The target is the bacterial thiosulfate sulfurtransferase GlpE.

Target sequence: MRHLNPKEAYDFLQANPEAVFIDVRSEMEHMFVGHPRGSILIPWVDGPDWEINPHFVAHVRKAASVNRPIVLICRSGRRSADAGLVLENAGLSDIYNVAHGFEGDLDDTHHRNSHNGWRFDGLPWAQT

Starting binder: QELLDEDEDDEDEEKRRKEMIKLYNELKKRLKIFKKAKSDEEKSLIREAQSELISAYLEYIDPLD

Structure prediction before any mutation:
Amino acid sequence: MRHLNPKEAYDFLQANPEAVFIDVRSEMEHMFVGHPRGSILIPWVDGPDWEINPHFVAHVRKAASVNRPIVLICRSGRRSADAGLVLENAGLSDIYNVAHGFEGDLDDTHHRNSHNGWRFDGLPWAQT
Amino acid sequence: QELLDEDEDDEDEEKRRKEMIKLYNELKKRLKIFKKAKSDEEKSLIREAQSELISAYLEYIDPLD
Repeated sequence: MRHLNPKEAYDFLQANPEAVFIDVRSEMEHMFVGHPRGSILIPWVDGPDWEINPHFVAHVRKAASVNRPIVLICRSGRRSADAGLVLENAGLSDIYNVAHGFEGDLDDTHHRNSHNGWRFDGLPWAQT
Repeated sequence: QELLDEDEDDEDEEKRRKEMIKLYNELKKRLKIFKKAKSDEEKSLIREAQSELISAYLEYIDPLD
């Protein structure tokens, strides 16, 4: 699995229109916080039970088909890295993780979107 | 001592889990309303009205990162 910063991931997606851009956050995050444009939602963990989605690999295979690059994004890169490892262990390849995610890392005052992340970098996103 | 610590940790974990389920269910109701909204302006008003509840949810899921 390769790790790309948000600008690198955006450039990769523009250069590779066959790639599948997957948001692995909860539905509430995707809809209420907002999401990267062009992403599809396949939650890695979601409520009410907050357990790993047992259908995650099957949903990704259905979305990606055979031989499409897969770009994963979450809040700050942790969930999407874990999801990418599970996909590799299931036999999928050509997997990319967006480092720092959509909202970016926590800063010293416990805020996000302050120094890194897809939204901080000014990349295309929506909250509607 | 050890037994007391285990019981306290289990009780705190169960309380936290119940709070997360309650928060999820409340926001899911608001999400249904949000999805039915016919304009971006109406959606923005719904999101703004739920801002405290959304913030509480994001704090509870922060460890998932």

Every structure here is computed, and every effect reflects a model's assessment of the interface rather than a measurement.

The first mutant carries D40→E and D62→E. For binding, the pair is predicted to be strongly detrimental relative to the parent (the best design so far, here the starting binder). Both acids in helix 2 grow by one carbon. E62 keeps the salt bridges to target R75 and R112, but E40 loses the hydrogen bond and packing with target T128. That loss may explain the drop, though neither mutation is tested alone.

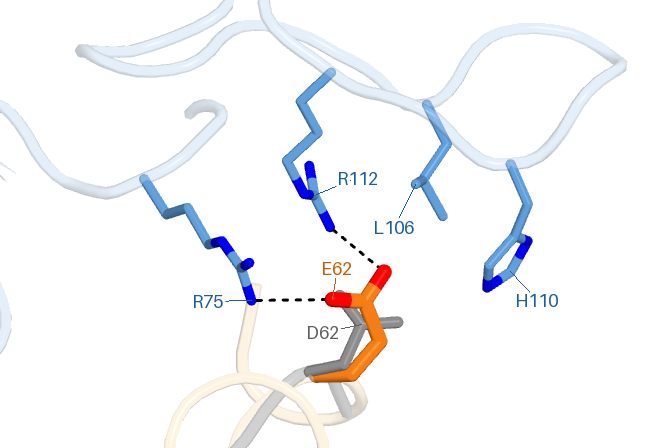
D62→E near target R75 and R112, with the old side chain gray, the new one orange and target residues blue. Only one of the repeated predictions is pictured each time, with dashes for its possible hydrogen bonds; some don't hold up in repeat predictions, and the text doesn't count them.

With Y24→H in helix 1, the binder should bind less avidly than the parent. Y24 lies against target M28, G47 and P48 and hydrogen-bonds to the G47 backbone. The smaller histidine still touches G47 and P48 but gives up the hydrogen bond and M28, plausibly for lack of reach.

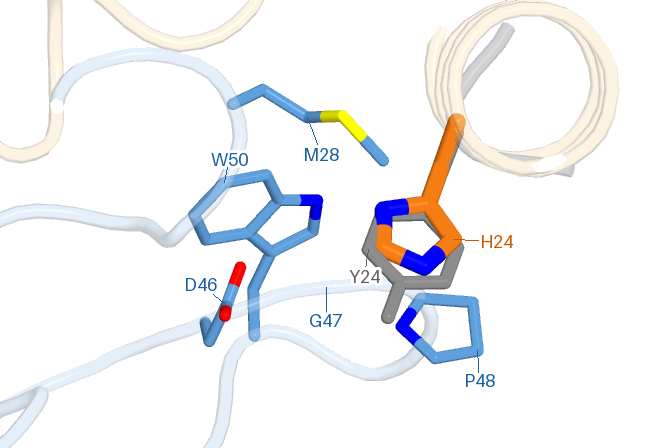
Y24→H near target M28, G47 and P48.

Under K35→R and L58→I, the interface is expected to become much weaker. R35 preserves the salt bridge to target E27. L58 contacts target V33 and R75, whereas I58 meets target E29 and W50 in a shifted pose, and binder Y57 loses its hydrogen bond to target S26. Isoleucine branches close to the backbone and may fit poorly here, but its effect is not isolated.

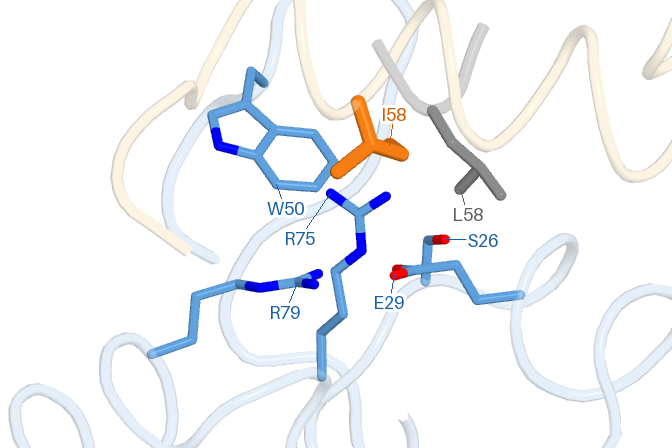
L58→I near target E29, W50 and R75, with the old binder laid onto the new pose.

I21→K is predicted to be highly detrimental to binding. I21, in helix 1, rests on target P48, and lysine keeps that contact while adding a salt bridge to target D49. The contacts do not explain the drop; an extra charge pair is evidently no guarantee of improvement.

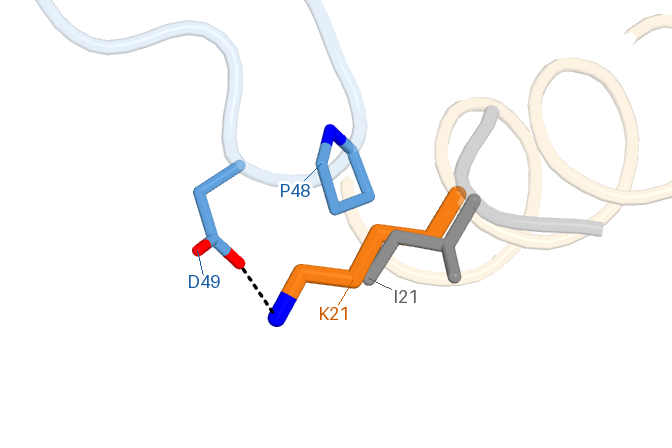
I21→K near target P48 and D49.

The mutant with L27→I and K43→L should bind far less avidly than the parent. In the parent, L27 in helix 1 touches target M28, and K43 in helix 2 touches target T128. The model cannot place the mutant reliably, so there are no new contacts to compare.

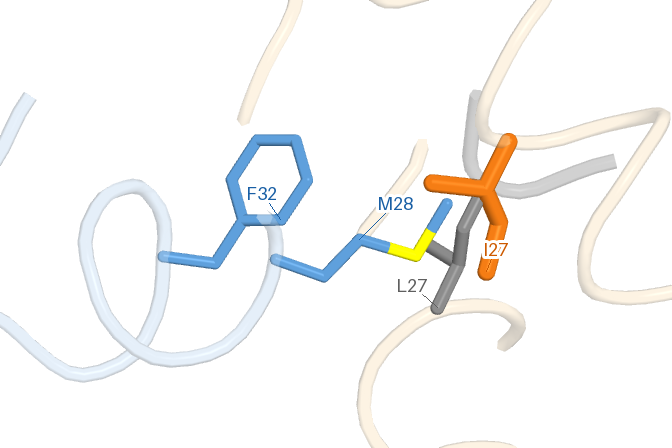
L27→I near target M28 and F32.

With K43→G and L64→I, the modelled interface weakens sharply. Glycine has no side chain to lay against target T128 and may loosen helix 2. L64 sits against target W50 and R79, while I64 touches target R78 instead. Binder Y57 also loses target S26 and M28, suggesting that the disturbance spreads along the helix.

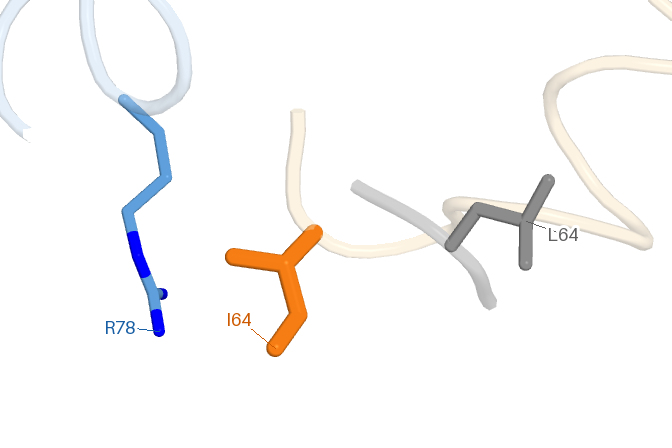
L64→I near target R78, with the old binder laid onto the new pose.

Together, L27→I, L58→I and I61→L are predicted to be very harmful to binding. The original side chains cover target M28, V33 and R75, and E29 and W50, respectively. The mutant has no dependable pose. Since these swaps only move a branch point, shape probably matters as well as hydrophobicity.

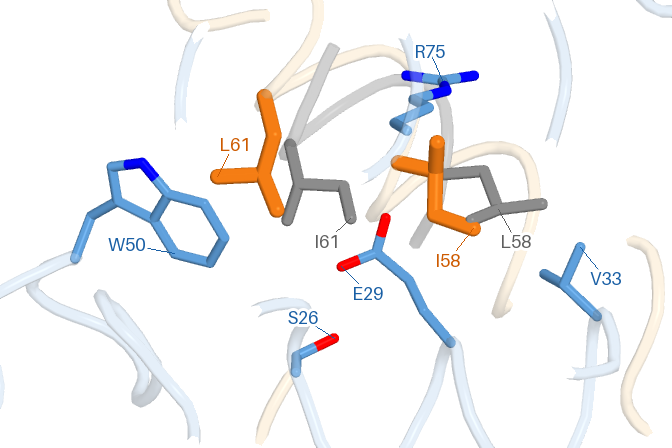
L58→I and I61→L near target E29, V33, W50 and R75.

A binder carrying K35→V, R47→K and D65→E should bind much less avidly than the parent. K35 pairs with target E27, R47 hydrogen-bonds to the backbone of target F32 and Q127, and the terminal D65 engages target S76 and R112. Valine removes a charge, and the other two mutations alter polar geometry. The resulting pose is too uncertain to show which matters.

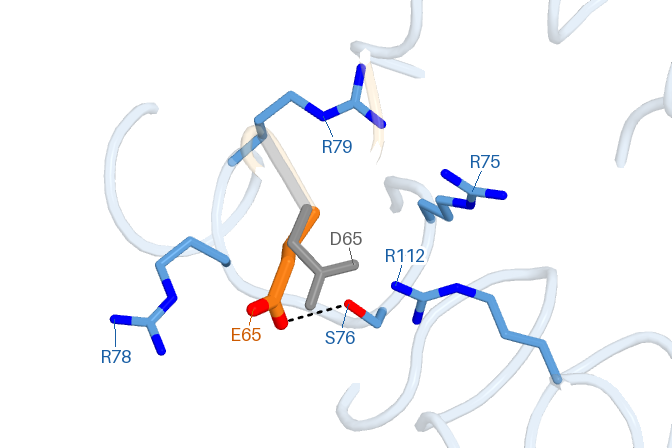
D65→E near target S76 and R112.

Under N25→Y, the interface is expected to become stronger. N25, in helix 1, has no lasting target contact, but tyrosine reaches target P48. Aromatic rings pack well against proline, which likely explains the gain. This mutant becomes the parent.

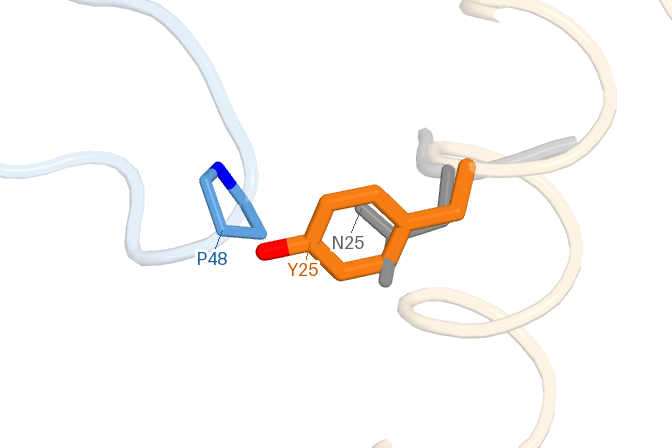
N25→Y near target P48.

For binding, Y24→L with D40→E is predicted to be severely detrimental. Leucine lacks the ring and hydroxyl that Y24 presents to target M28, G47 and P48, and glutamate at position 40 has already lost target T128 once. No trustworthy pose emerges, so either mutation could be responsible.

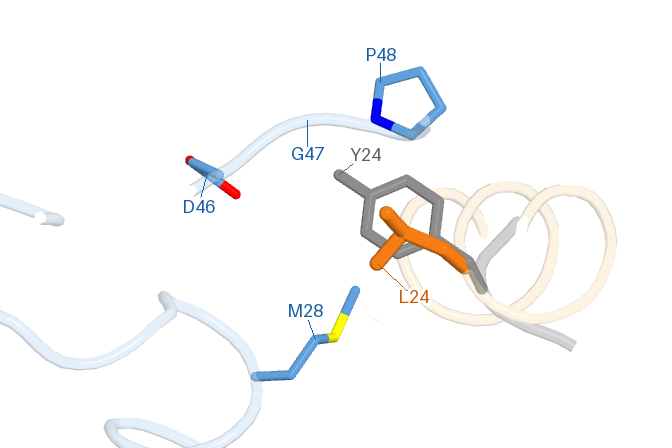
Y24→L near target M28, G47 and P48.

The mutant with Y24→H and I54→M should bind more avidly than the parent. H24 again keeps target G47 and P48 while losing M28. In helix 2, I54 touches only target F32, whereas the longer, flexible methionine reaches both F32 and M28. Binder Q50 also gains F32, although binder D40 leaves target T128. M54 may compensate for the smaller ring, but it is never tested alone, and Y25 is now present too. Both mutations carry forward.

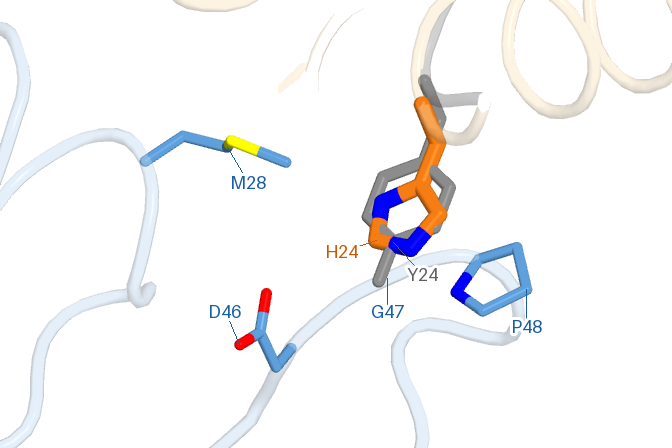
Y24→H near target M28, G47 and P48.

With E2→P and L4→N, the modelled interface becomes neither stronger nor weaker. Both positions lie in the binder's N-terminal loop and make no stable target contact before or after, so the parent stays.

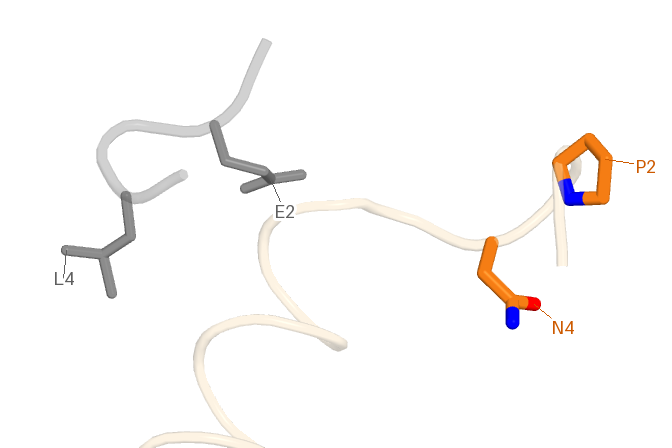
E2→P and L4→N, with the old binder laid onto the new pose and no target residue close enough to draw.

As far as binding goes, R17→K is predicted to be neutral. The swap conserves a positive charge in helix 1, and neither side chain holds on to the target. It is not kept.

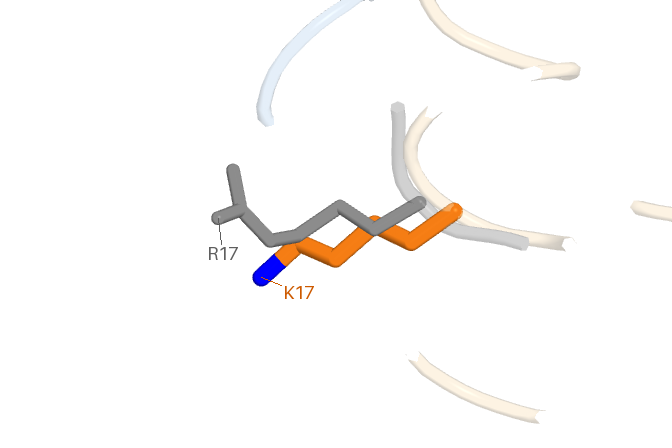
R17→K, with no target residue close enough to draw.

With A49→K in helix 2, the binder should bind far less avidly than the parent. Neither residue has a persistent target contact, yet the packing of helix 1 changes: binder I21, L31 and F34 lose target P48, M28 and M31, respectively, while binder M20 and L27 gain contacts. The larger side chain may act indirectly, by altering how the helices sit together.

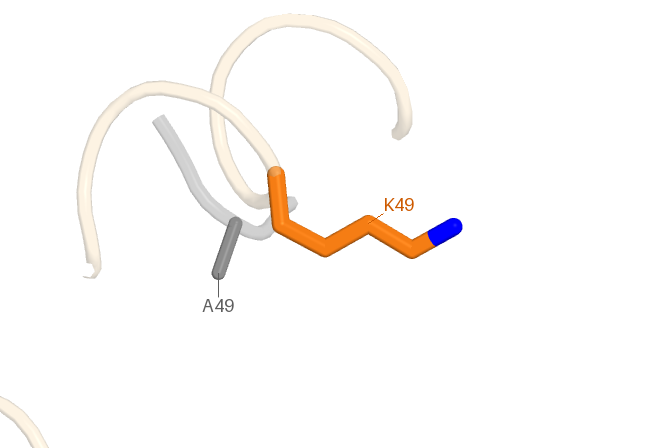
A49→K, with no target residue close enough to draw.

Under M20→H and I21→K, the interface is expected to stay about as strong. M20 has no regular contact in this parent, whereas H20 lies against target P48 and W50. K21 keeps P48 and again pairs with target D49. Meanwhile binder Y57 loses W50 and binder L64 loses target R79, perhaps cancelling the gains. The parent is unchanged.

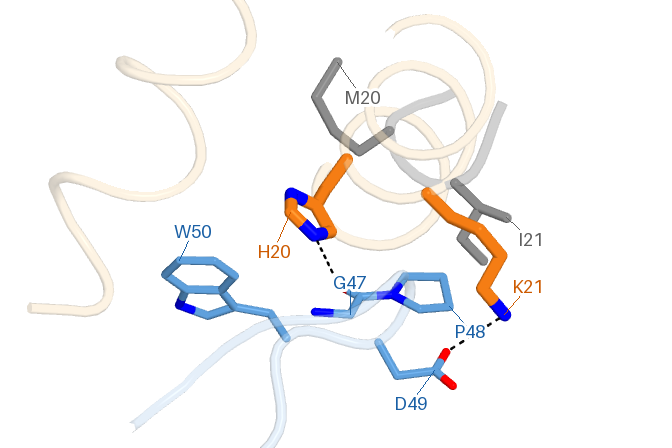
M20→H and I21→K near target P48, D49 and W50.

The combination R30→Q, F34→Y and Y57→M is predicted to be strongly detrimental to binding. R30 only grazes target F32, and Q30 makes no lasting contact. F34 covers target M31 and F32, while the more polar Y34 merely brushes target T128. M57 keeps target W50 but loses M28 and the hydrogen bond to S26. Binder K35 also parts from target E27. The two aromatic positions are the likelier causes, though neither is isolated.

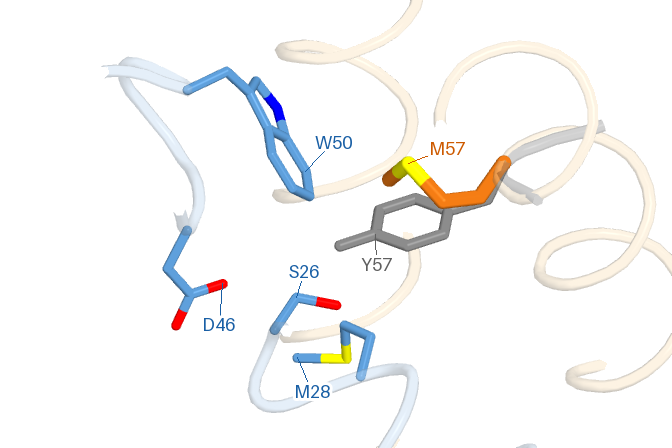
Y57→M near target S26, M28 and W50.

The mutant with M20→H, I21→K and K28→V should bind more avidly than the parent. H20 packs against target P48 and W50 and now hydrogen-bonds to W50, while K21 touches P48 and pairs with target D49. In helix 1, V28 gives up the lysine's salt bridge to target E27 but stays on target M28. The first two mutations are neutral together on this same parent, so K28→V makes the difference in their company, perhaps because a compact nonpolar side chain suits the methionine. All three carry forward.

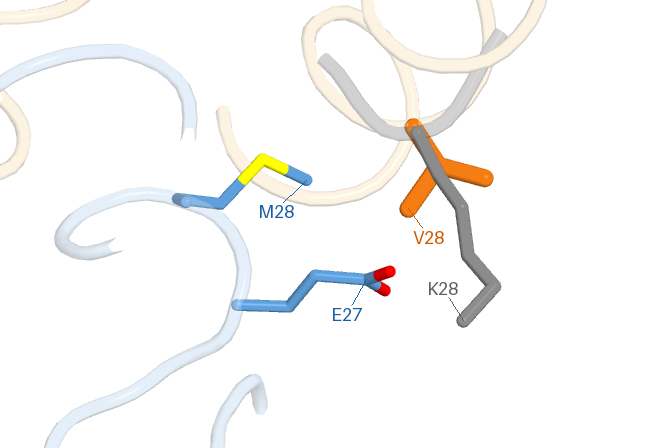
K28→V near target E27 and M28.

With L31→I, the modelled interface becomes much weaker. L31, in helix 1, contacts target E27, M28, M31 and F32. Isoleucine loses E27, binder V28 comes off target M28, and binder Y57 loses its bond to target S26. Branching nearer the backbone probably upsets a close fit that neighbouring contacts depend on.

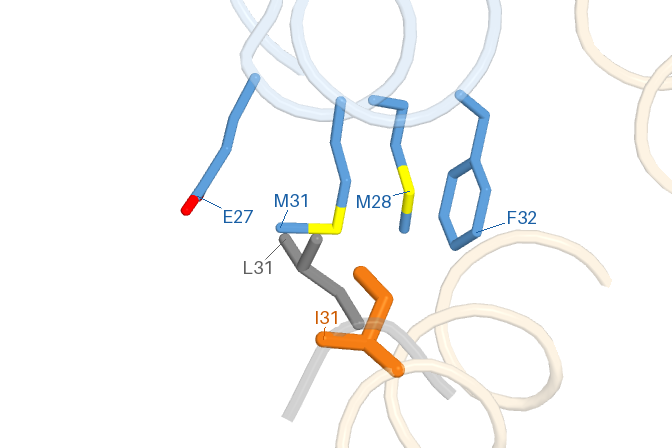
L31→I near target E27, M28, M31 and F32.

For binding, E11→A, K22→R and E59→V are predicted to be detrimental. None of these helical positions has a stable target contact before or after. Binder H20 trades its hydrogen bond to target W50 for one to the P48 backbone, and binder Y57 loses W50, but why these shifts occur is unclear.

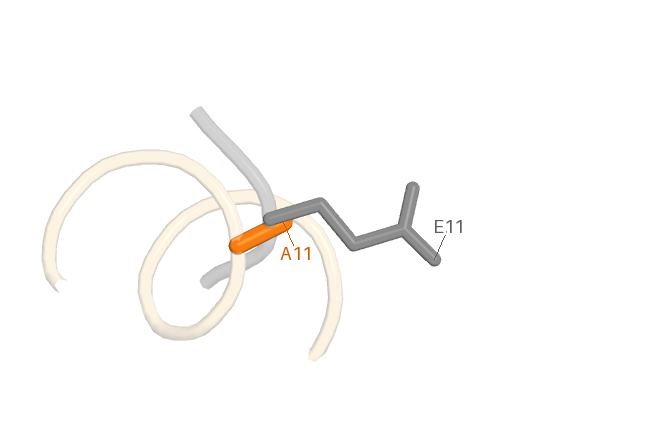
E11→A, with no target residue close enough to draw.

The best design carries M20→H, I21→K, Y24→H, N25→Y, K28→V and I54→M, and is predicted to bind far better than the starting binder.

Final binder: QELLDEDEDDEDEEKRRKEHKKLHYELVKRLKIFKKAKSDEEKSLIREAQSELMSAYLEYIDPLD

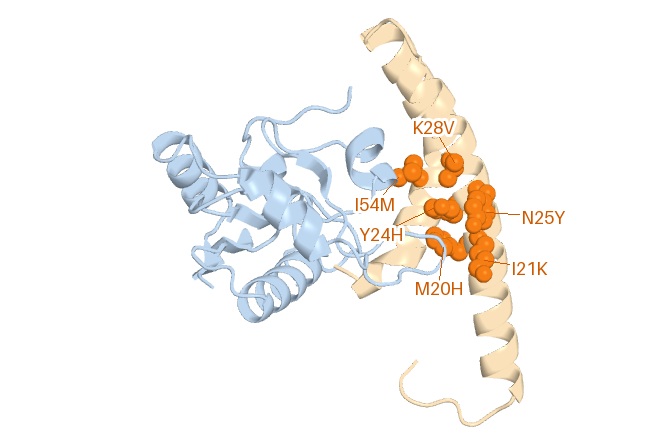
The final complex, with the target pale blue, the binder pale orange and the side chains that differ from the start as orange spheres.

The predictions favor a binder that covers target M28, M31 and F32 with well-fitted nonpolar side chains: leucine at 31, supported by L27, V28, F34 and M54. Over the target loop from G47 to W50, they favor rings, most clearly Y25 against P48. H24 and K21 each do poorly alone and appear useful only in combination, with H20 accompanying K21.

Along helix 2 and the C-terminus, the favored design keeps Y57 for its hydrogen bond to target S26, and L58, I61 and L64 for packing around target V33 and W50. Acidic D62 and D65 meet the target's arginines, with D62 pairing with R75 and both with R112. Binder K35 pairs with target E27, and binder D40, K43 and R47 hold target Q127 and T128. Most of the evidence for these positions comes from combined mutations.

The predictions argue against isoleucine at 31, lysine at 49 and, less directly, swapping leucine and isoleucine elsewhere in the interface or lengthening D40. They also give no reason to add a salt bridge for its own sake.